The target was a GntR family transcriptional regulator.

Target sequence: MFELDIRSRKPIYEQLMEKVKEMIMYGSLQPDEQLPSVRALSAQLTVNPNTIQKAYRELEREGYIYSVQGKGSFVTPTQQQPQQMKRDEIRAALLKQMIEAVHFGFTQQEVDDIYVEAMQTKERGMSLD

Starting binder sequence: SEYKSFKDEEFMNAFVDAFYEQIKDMSGPEMEEYARAVLEDWPEEDRPDVIKLLARAVIRKLQ

The predicted pose of the binder on its target:
């Protein structure tokens, strides 16, 4: 589940934060799902519990998880998740579709035209109010 | 708090299992580099206990 490169120059707590965010984004961790305890994850990753605690505190500070005293840490409900998570999910979905579009022979101009159409649709919606 | 973990059989066994899974297919130099990286994450007072757990995994690999 968690694969870290402890030989990397990237701090272990940052790698853990990124992995948790990735799992939330791709649905491997669902809203309100409980994360592994600090102790269990420390053993599983052979990482100092203080490093795990730091990652969990930073994730909570950024709004990706919340803590319940005596119960543990949980994924933040979808509507309360940070705007950056929503933007990242949109970016990933767009990339996936663009890869398929490239396979079907879409040109850069065709993609640009779709973006222009999206902008016009947004403006039309606002004008009708 | 960390020293209490090194007396908990469940924690120790899980730690050894996890480290073994990482090193089981490594060459000697790869294993040394990985073990050093693991140790560096732990405070110096805990490293003797961590080394004992790493050694248990290495012994398993050699069997």
């Amino acid at each position: 589940m968690f694969e870290l490169d402890i030989r990397s120059r990237k701090p272990i707590y940052e790698q853990l934060m990124e992995k948790v965010k990735e799992m939330i984004m791709y649905g491997s961790l669902q809203p309100d799902e409980q994360l592994p305890s600090v102790r269990a994850l420390s053993a599983q990753l052979t990482v100092n519990p203080n490093t795990i605690q730091k990652a969990y505190r930073e994730l909570e500070r950024e709004g990706y998880i919340y803590s319940v005293q005596g119960k543990g840490s949980f994924v933040t409900p979808t509507q309360q998740q940070p705007q950056q998570m929503k933007r990242d999910e949109i970016r990933a979905a767009l990339l996936k579709q663009m890869i398929e579009a490239v396979h079907f022979g879409f040109t850069q101009q065709e993609v640009d035209d779709i973006y222009v159409e999206a902008m016009q649709t947004k403006e039309r919606g606002m004008s009708l109010d | 708090s960390e020293y209490k973990s090194f007396k908990d059989e469940e924690f120790m066994n899980a730690f050894v299992d996890a480290f073994y899974e990482q090193i089981k297919d490594m060459s000697g130099p790869e294993m040394e580099e990985y073990a050093r990286a693991v140790l560096e994450d732990w405070p110096e007072e805990d490293r003797p206990d961590v080394i004992k757990l790493l050694a248990r995994a290495v012994i398993r690999k050699l069997q």

Every complex described here was modeled, and every binding outcome is a prediction from those models rather than a measurement.

## Mutant 1: A14W

A14, on the binder's second helix, only grazed target A43. With tryptophan there, the binder was far less likely to bind, by the model, than the starting design, which remained the reference. The mutant could not be placed reliably on the target. Probably the indole was too large for the space against the target helix carrying A43.

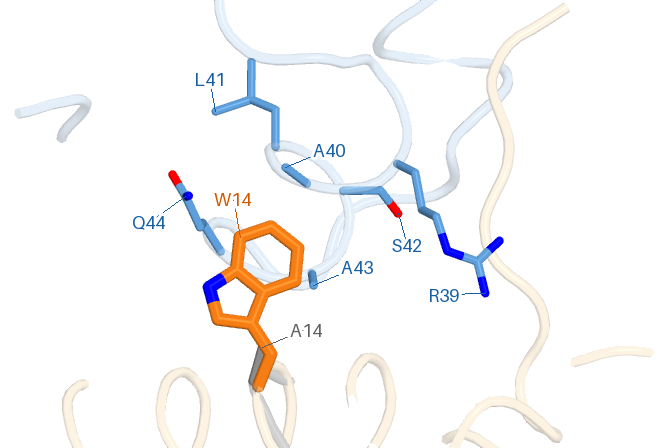
A14W laid onto the reference pose near target R39 to Q44, with the old side chain gray, the new one orange and target residues blue. Only one of the repeated predictions is pictured each time, with dashes for its possible hydrogen bonds; the description keeps to bonds found in a majority of the models.

## Mutant 2: F19N

F19, further along the same helix, made marginal contact with target T46. The model rated the asparagine mutant much less likely to bind, and it was dropped. No dependable complex emerged, and so slight an original contact did not explain so large an effect.

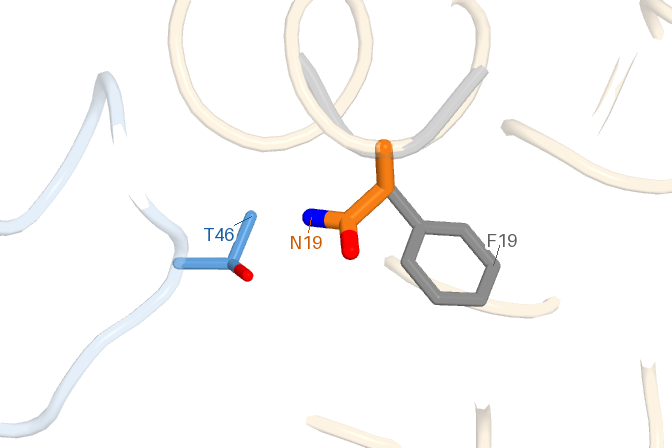
F19N laid onto the reference pose, beside target T46.

## Mutant 3: P43D

P43 sat in the loop after the binder's third helix, just brushing target N48. Aspartate made the design more likely to bind, by the model, and this mutant became the reference. D43 hydrogen-bonded to target N48 and N50, while its neighbor W42 gained packing against target T46. The new polar contacts may have helped, or removing proline may have let the loop settle better.

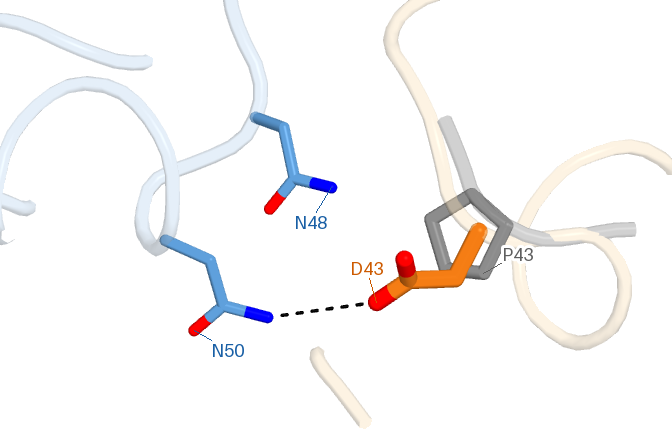
P43D with target N48 and N50.

## Mutant 4: Y34Q

On the binder's third helix, Y34 lay against target I6 and R7. The glutamine mutant was predicted to be more likely to bind, and Y34Q was carried forward with P43D. Q34 traded the ring's packing for a hydrogen bond to target R7. Elsewhere, binder Q22 gained a hydrogen bond to target T46, and binder Y3 replaced E2 against target P49. A slimmer, polar side chain seemed to suit this arginine-bearing target loop better than a ring.

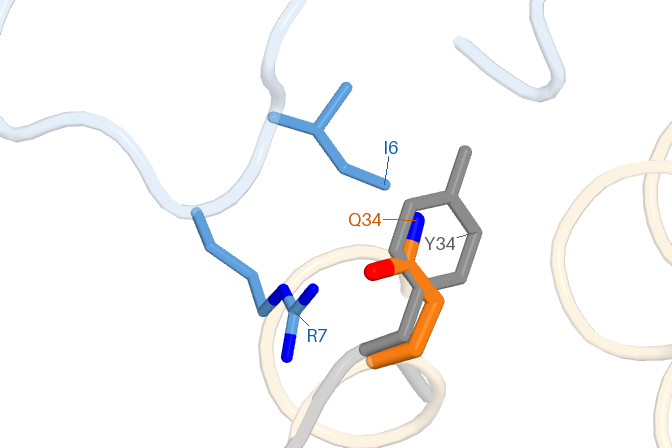
Y34Q with target I6 and R7.

## Mutant 5: Q22K

Q22, on the binder's second helix, was now hydrogen-bonded to target T46. Lysine left the design far less likely to bind in the model, so glutamine stayed. K22 still bonded to T46, but target R7 lost its hydrogen bond with binder Q34 and its packing with binder A37. The added positive charge may have pushed the arginine away from the third helix.

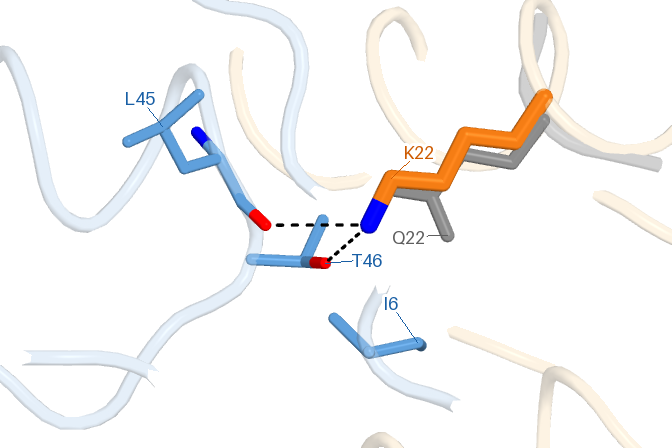
Q22K with target I6, L45 and T46.

## Mutant 6: Q34F

Phenylalanine replaced binder Q34, the hydrogen-bond partner of target R7. By the model, this mutant was much less likely to bind, and the reference held. F34 only skimmed target I6, R7 and T46. Binder F19 gained packing on T46, but binder W42 lost it, binder F11 left target S42, and a salt bridge between binder E33 and target R7 broke. Like the tyrosine comparison, this suggested that a ring here served R7 less well than an amide.

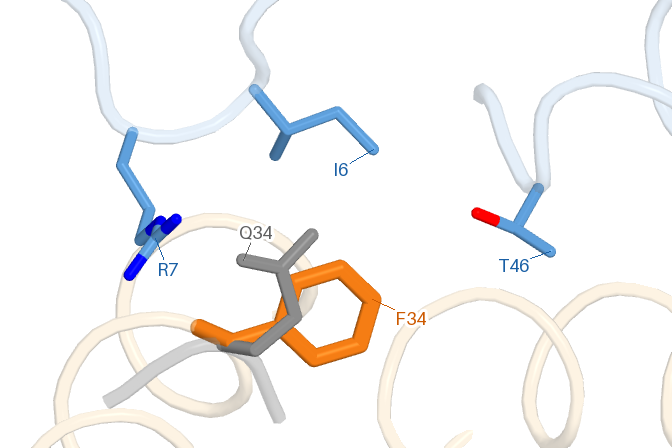
Q34F with target I6, R7 and T46.

## Mutant 7: E2P+M12D

Neither E2, on the binder's first helix, nor M12, on its second, had a persistent target contact in the reference. The double mutant came out more likely to bind in the prediction and became the new reference. P2 took over from binder Y3 against target P49, while D12 found no lasting partner. Binder F6 now packed against target V38 and R39, with its backbone hydrogen-bonded to R39. Better seating of the first helix was a plausible cause, but neither mutation was tested alone.

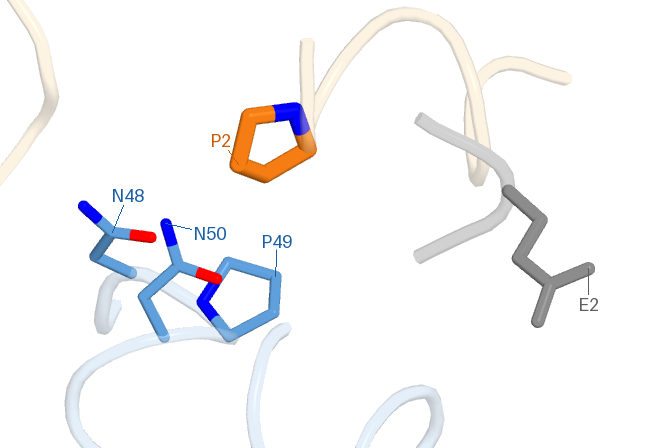
E2P near target N48, P49 and N50, with the previous binder laid onto the new pose.

## Mutant 8: D43T

In the binder's loop, D43 hydrogen-bonded to target N48 and N50. With threonine, the model found the design about as likely to bind as before, and aspartate was retained. T43 made only glancing contact with N48, and binder W42 lost its packing on target T46. Those interactions therefore looked dispensable, and the earlier gain from P43D may have owed more to the removal of proline.

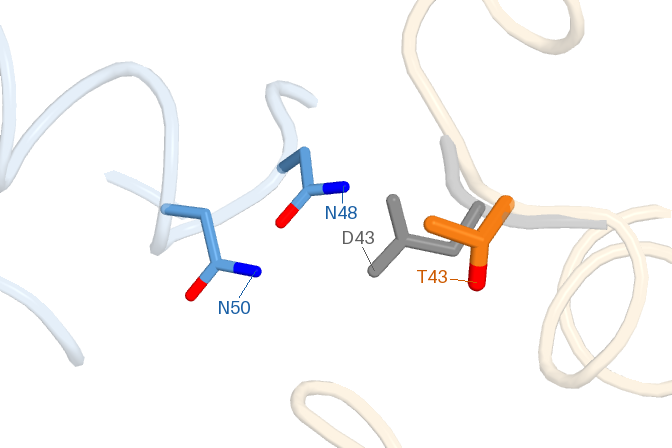
D43T with target N48 and N50.

## Mutant 9: F19S

Binder F19, still in faint contact with target T46, was changed to serine. The predicted likelihood of binding was essentially unchanged, and the reference stood. S19 also grazed T46, while binder Q22 gained a hydrogen bond to the backbone of target L45 and binder Q34 packed against target R7. The ring was apparently not required here. Asparagine had been tested in a different background, and the contacts did not explain why the two polar residues fared so differently.

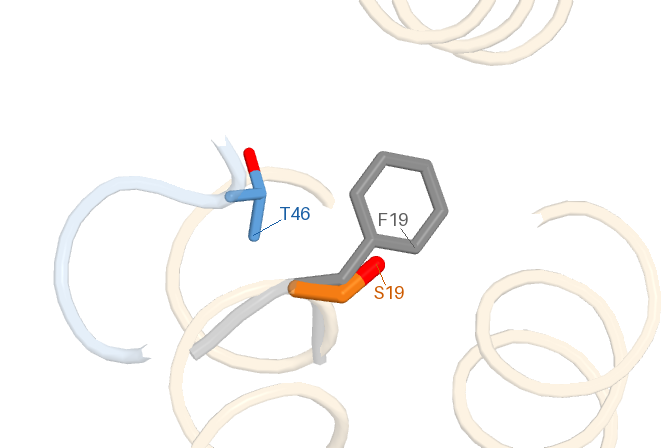
F19S with target T46.

## Mutant 10: Q34D+A37E

On the binder's third helix, Q34 hydrogen-bonded to target R7, and A37 rested against target I6 and R7. Making both acidic gave a mutant far less likely to bind, by the model, and it was not kept. D34 formed a salt bridge with R7, and both new residues packed against I6. However, binder Q22 lost its bond to target T46, and binder V38 came off I6. Crowding at position 37 or repulsion near binder E33 could have outweighed the salt bridge, though the two mutations could not be judged separately.

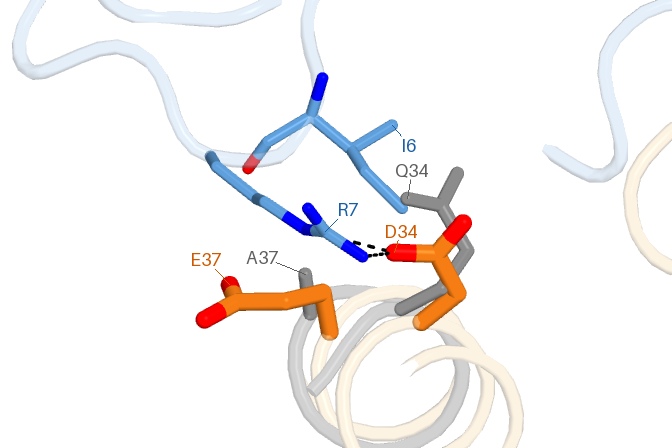
Q34D+A37E with target I6 and R7.

## Mutant 11: D41E+D43I

D41, at the end of the binder's third helix, packed against target I12 and hydrogen-bonded to target T51 and the backbone of target N48. Its own backbone also bonded to N48, while binder D43 bonded to target N48 and N50. The model judged the double mutant much less likely to bind, leaving the reference in place.

E41 kept most of these contacts and reached target I6, but lost the bond to the N48 backbone, and I43 scarcely met N48. Further away, binder P2 left target P49, binder F6 left target V38, and binder E33 lost its salt bridge with target R7. The longer acid may have shifted the whole binder, although isoleucine could also have contributed.

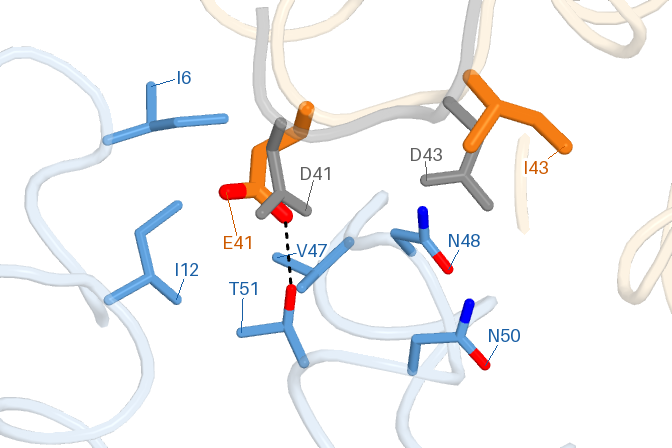
D41E+D43I with target I6, I12, V47, N48, N50 and T51.

## Mutant 12: V38Y

The binder's V38, on the third helix, sat against target I6. Tyrosine made binding far less likely in the model and was discarded. Y38 kept I6, reached target T46 and V47, and hydrogen-bonded to the backbone of target L45. Meanwhile, target R7 lost its salt bridge with binder E33, its hydrogen bond with Q34 and its packing with A37. The large ring probably made room for itself by levering the helix away from the arginine.

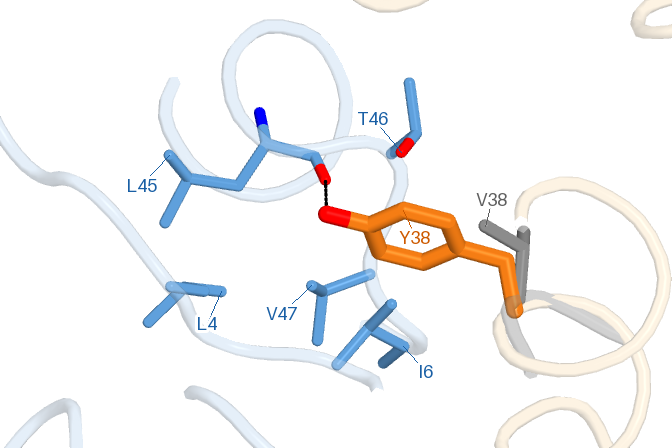
Binder V38Y with target L4, I6, L45, T46 and V47.

## Mutant 13: D41Y

Tyrosine replaced binder D41, which lay against target I12 and hydrogen-bonded to target N48 and T51. This mutant was far less likely to bind, by the model, and the reference was unchanged. Y41 packed against target I6, I12, V47 and T51, bonded to the I12 backbone, and had a backbone-to-backbone bond with N48. Binder P2 and V38 also gained packing, on target N48 and T46 respectively. Yet the hydrogen bond to T51 was gone, as were those from binder D43 to target N48 and N50. Extra packing apparently could not replace the aspartate's polar fit.

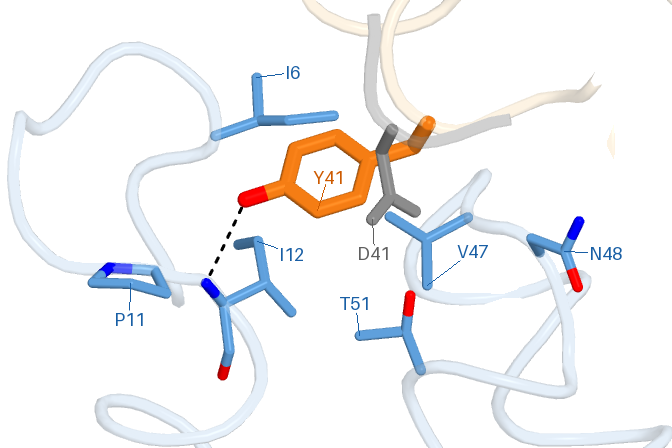
D41Y with target I6, P11, I12, V47, N48 and T51.

## Mutant 14: D41L

The same binder aspartate, with its contacts to target I12, N48 and T51, was changed to leucine, similar in shape but nonpolar. The prediction made this mutant less likely to bind, so D41 stayed. L41 packed against target I6 and V47 and kept the bond from its own backbone to N48, but its side chain could make none. Binder D43 lost its bonds to target N48 and N50, and binder A37 left target R7. The penalty was milder than with tyrosine, suggesting that losing the carboxylate was costly and that extra bulk added to the cost.

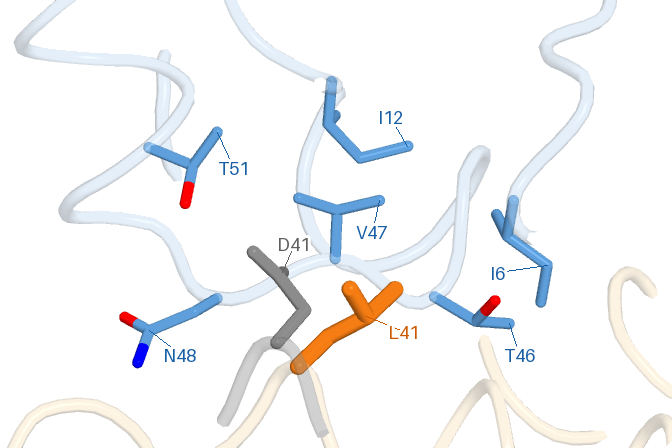
D41L with target I6, I12, T46, V47, N48 and T51.

## Mutant 15: F6V

F6, on the binder's first helix, packed against target V38, R39 and P49, and its backbone hydrogen-bonded to R39. Valine left the design about equally likely to bind, by the model, and was not adopted. V6 held on to R39 and P49 but lost target V38 and the hydrogen bond. A smaller hydrophobic side chain seemed sufficient for this patch.

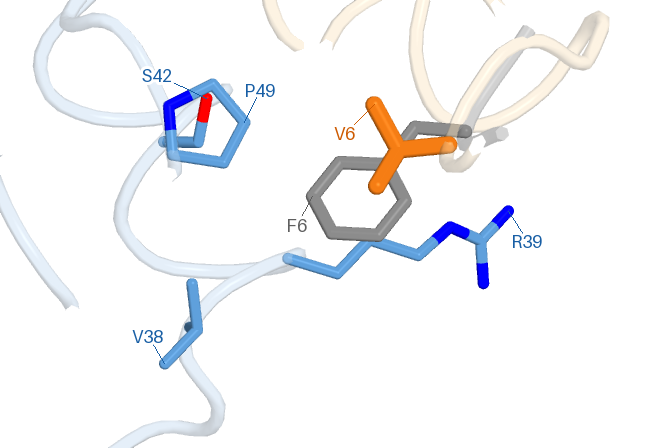
F6V with target V38, R39, S42 and P49.

## Mutant 16: W42A

W42, in the loop after the binder's third helix, lay along target T46, V47, N48 and P49 and hydrogen-bonded to the T46 backbone. Cut back to alanine, it gave a design the model considered much less likely to bind, and tryptophan was kept. No trustworthy arrangement of the complex was found. The indole probably acted as an anchor, offering both a broad surface and a hydrogen-bond donor that a methyl group could not supply.

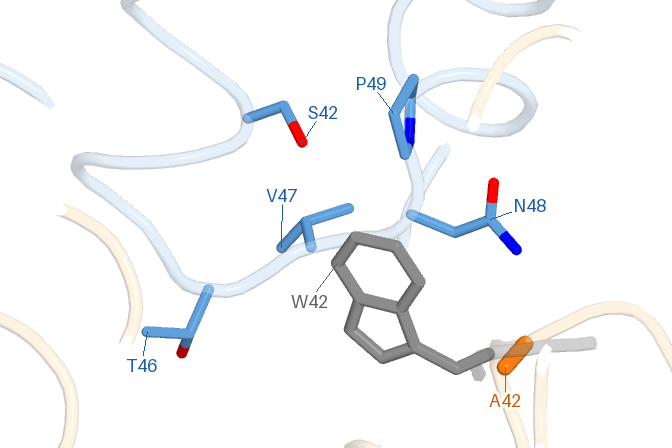
W42A with target S42, T46, V47, N48 and P49.

## The best design and what the predictions favored

The best design of the series carried E2P+M12D+Y34Q+P43D and was far more likely to bind, by the model, than the starting design. Its interface was predicted with confidence.

Final binder sequence: SPYKSFKDEEFDNAFVDAFYEQIKDMSGPEMEEQARAVLEDWDEEDRPDVIKLLARAVIRKLQ

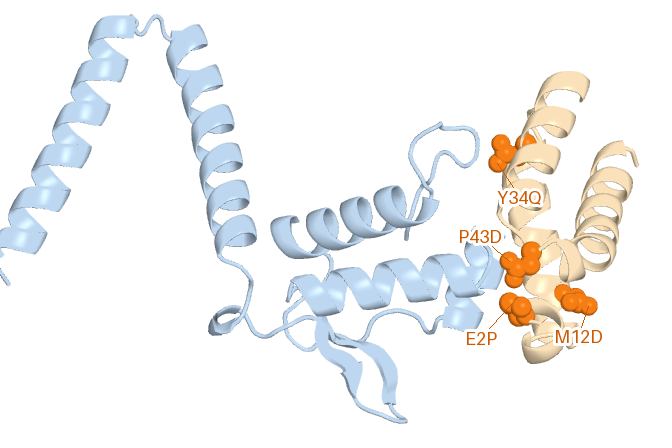
The whole final complex, with the target pale blue, the binder pale orange and the side chains that differ from the start as orange spheres.

The predictions favored a binder that held the target's T46 to T51 stretch with a tryptophan at position 42 and a short, hydrogen-bonding aspartate at 41. At binder position 43, aspartate was preferred to proline, and threonine served about as well as aspartate. Against target I6 and R7, they favored glutamine at 34, the compact A37 and V38, and a salt bridge from E33, with neutral Q22 bonding to target T46 nearby.

On the target's R39 to T46 stretch, binder D8 supplied a salt bridge, and F11, F15 and A18 supplied packing, although none of these was varied. Binder position 6 accepted either phenylalanine or valine, and P2 and D12 were supported only as a pair.

The predictions argued against bulky aromatics at binder positions 14, 34, 38 and 41, leucine at 41, lysine at 22 and truncation of W42. They also disfavored Q34D+A37E, D41E+D43I and, in the starting background, asparagine at 19. Added contacts did not improve predicted binding when they came with a disturbed grip on target R7 or the loss of the hydrogen bonds around binder D41.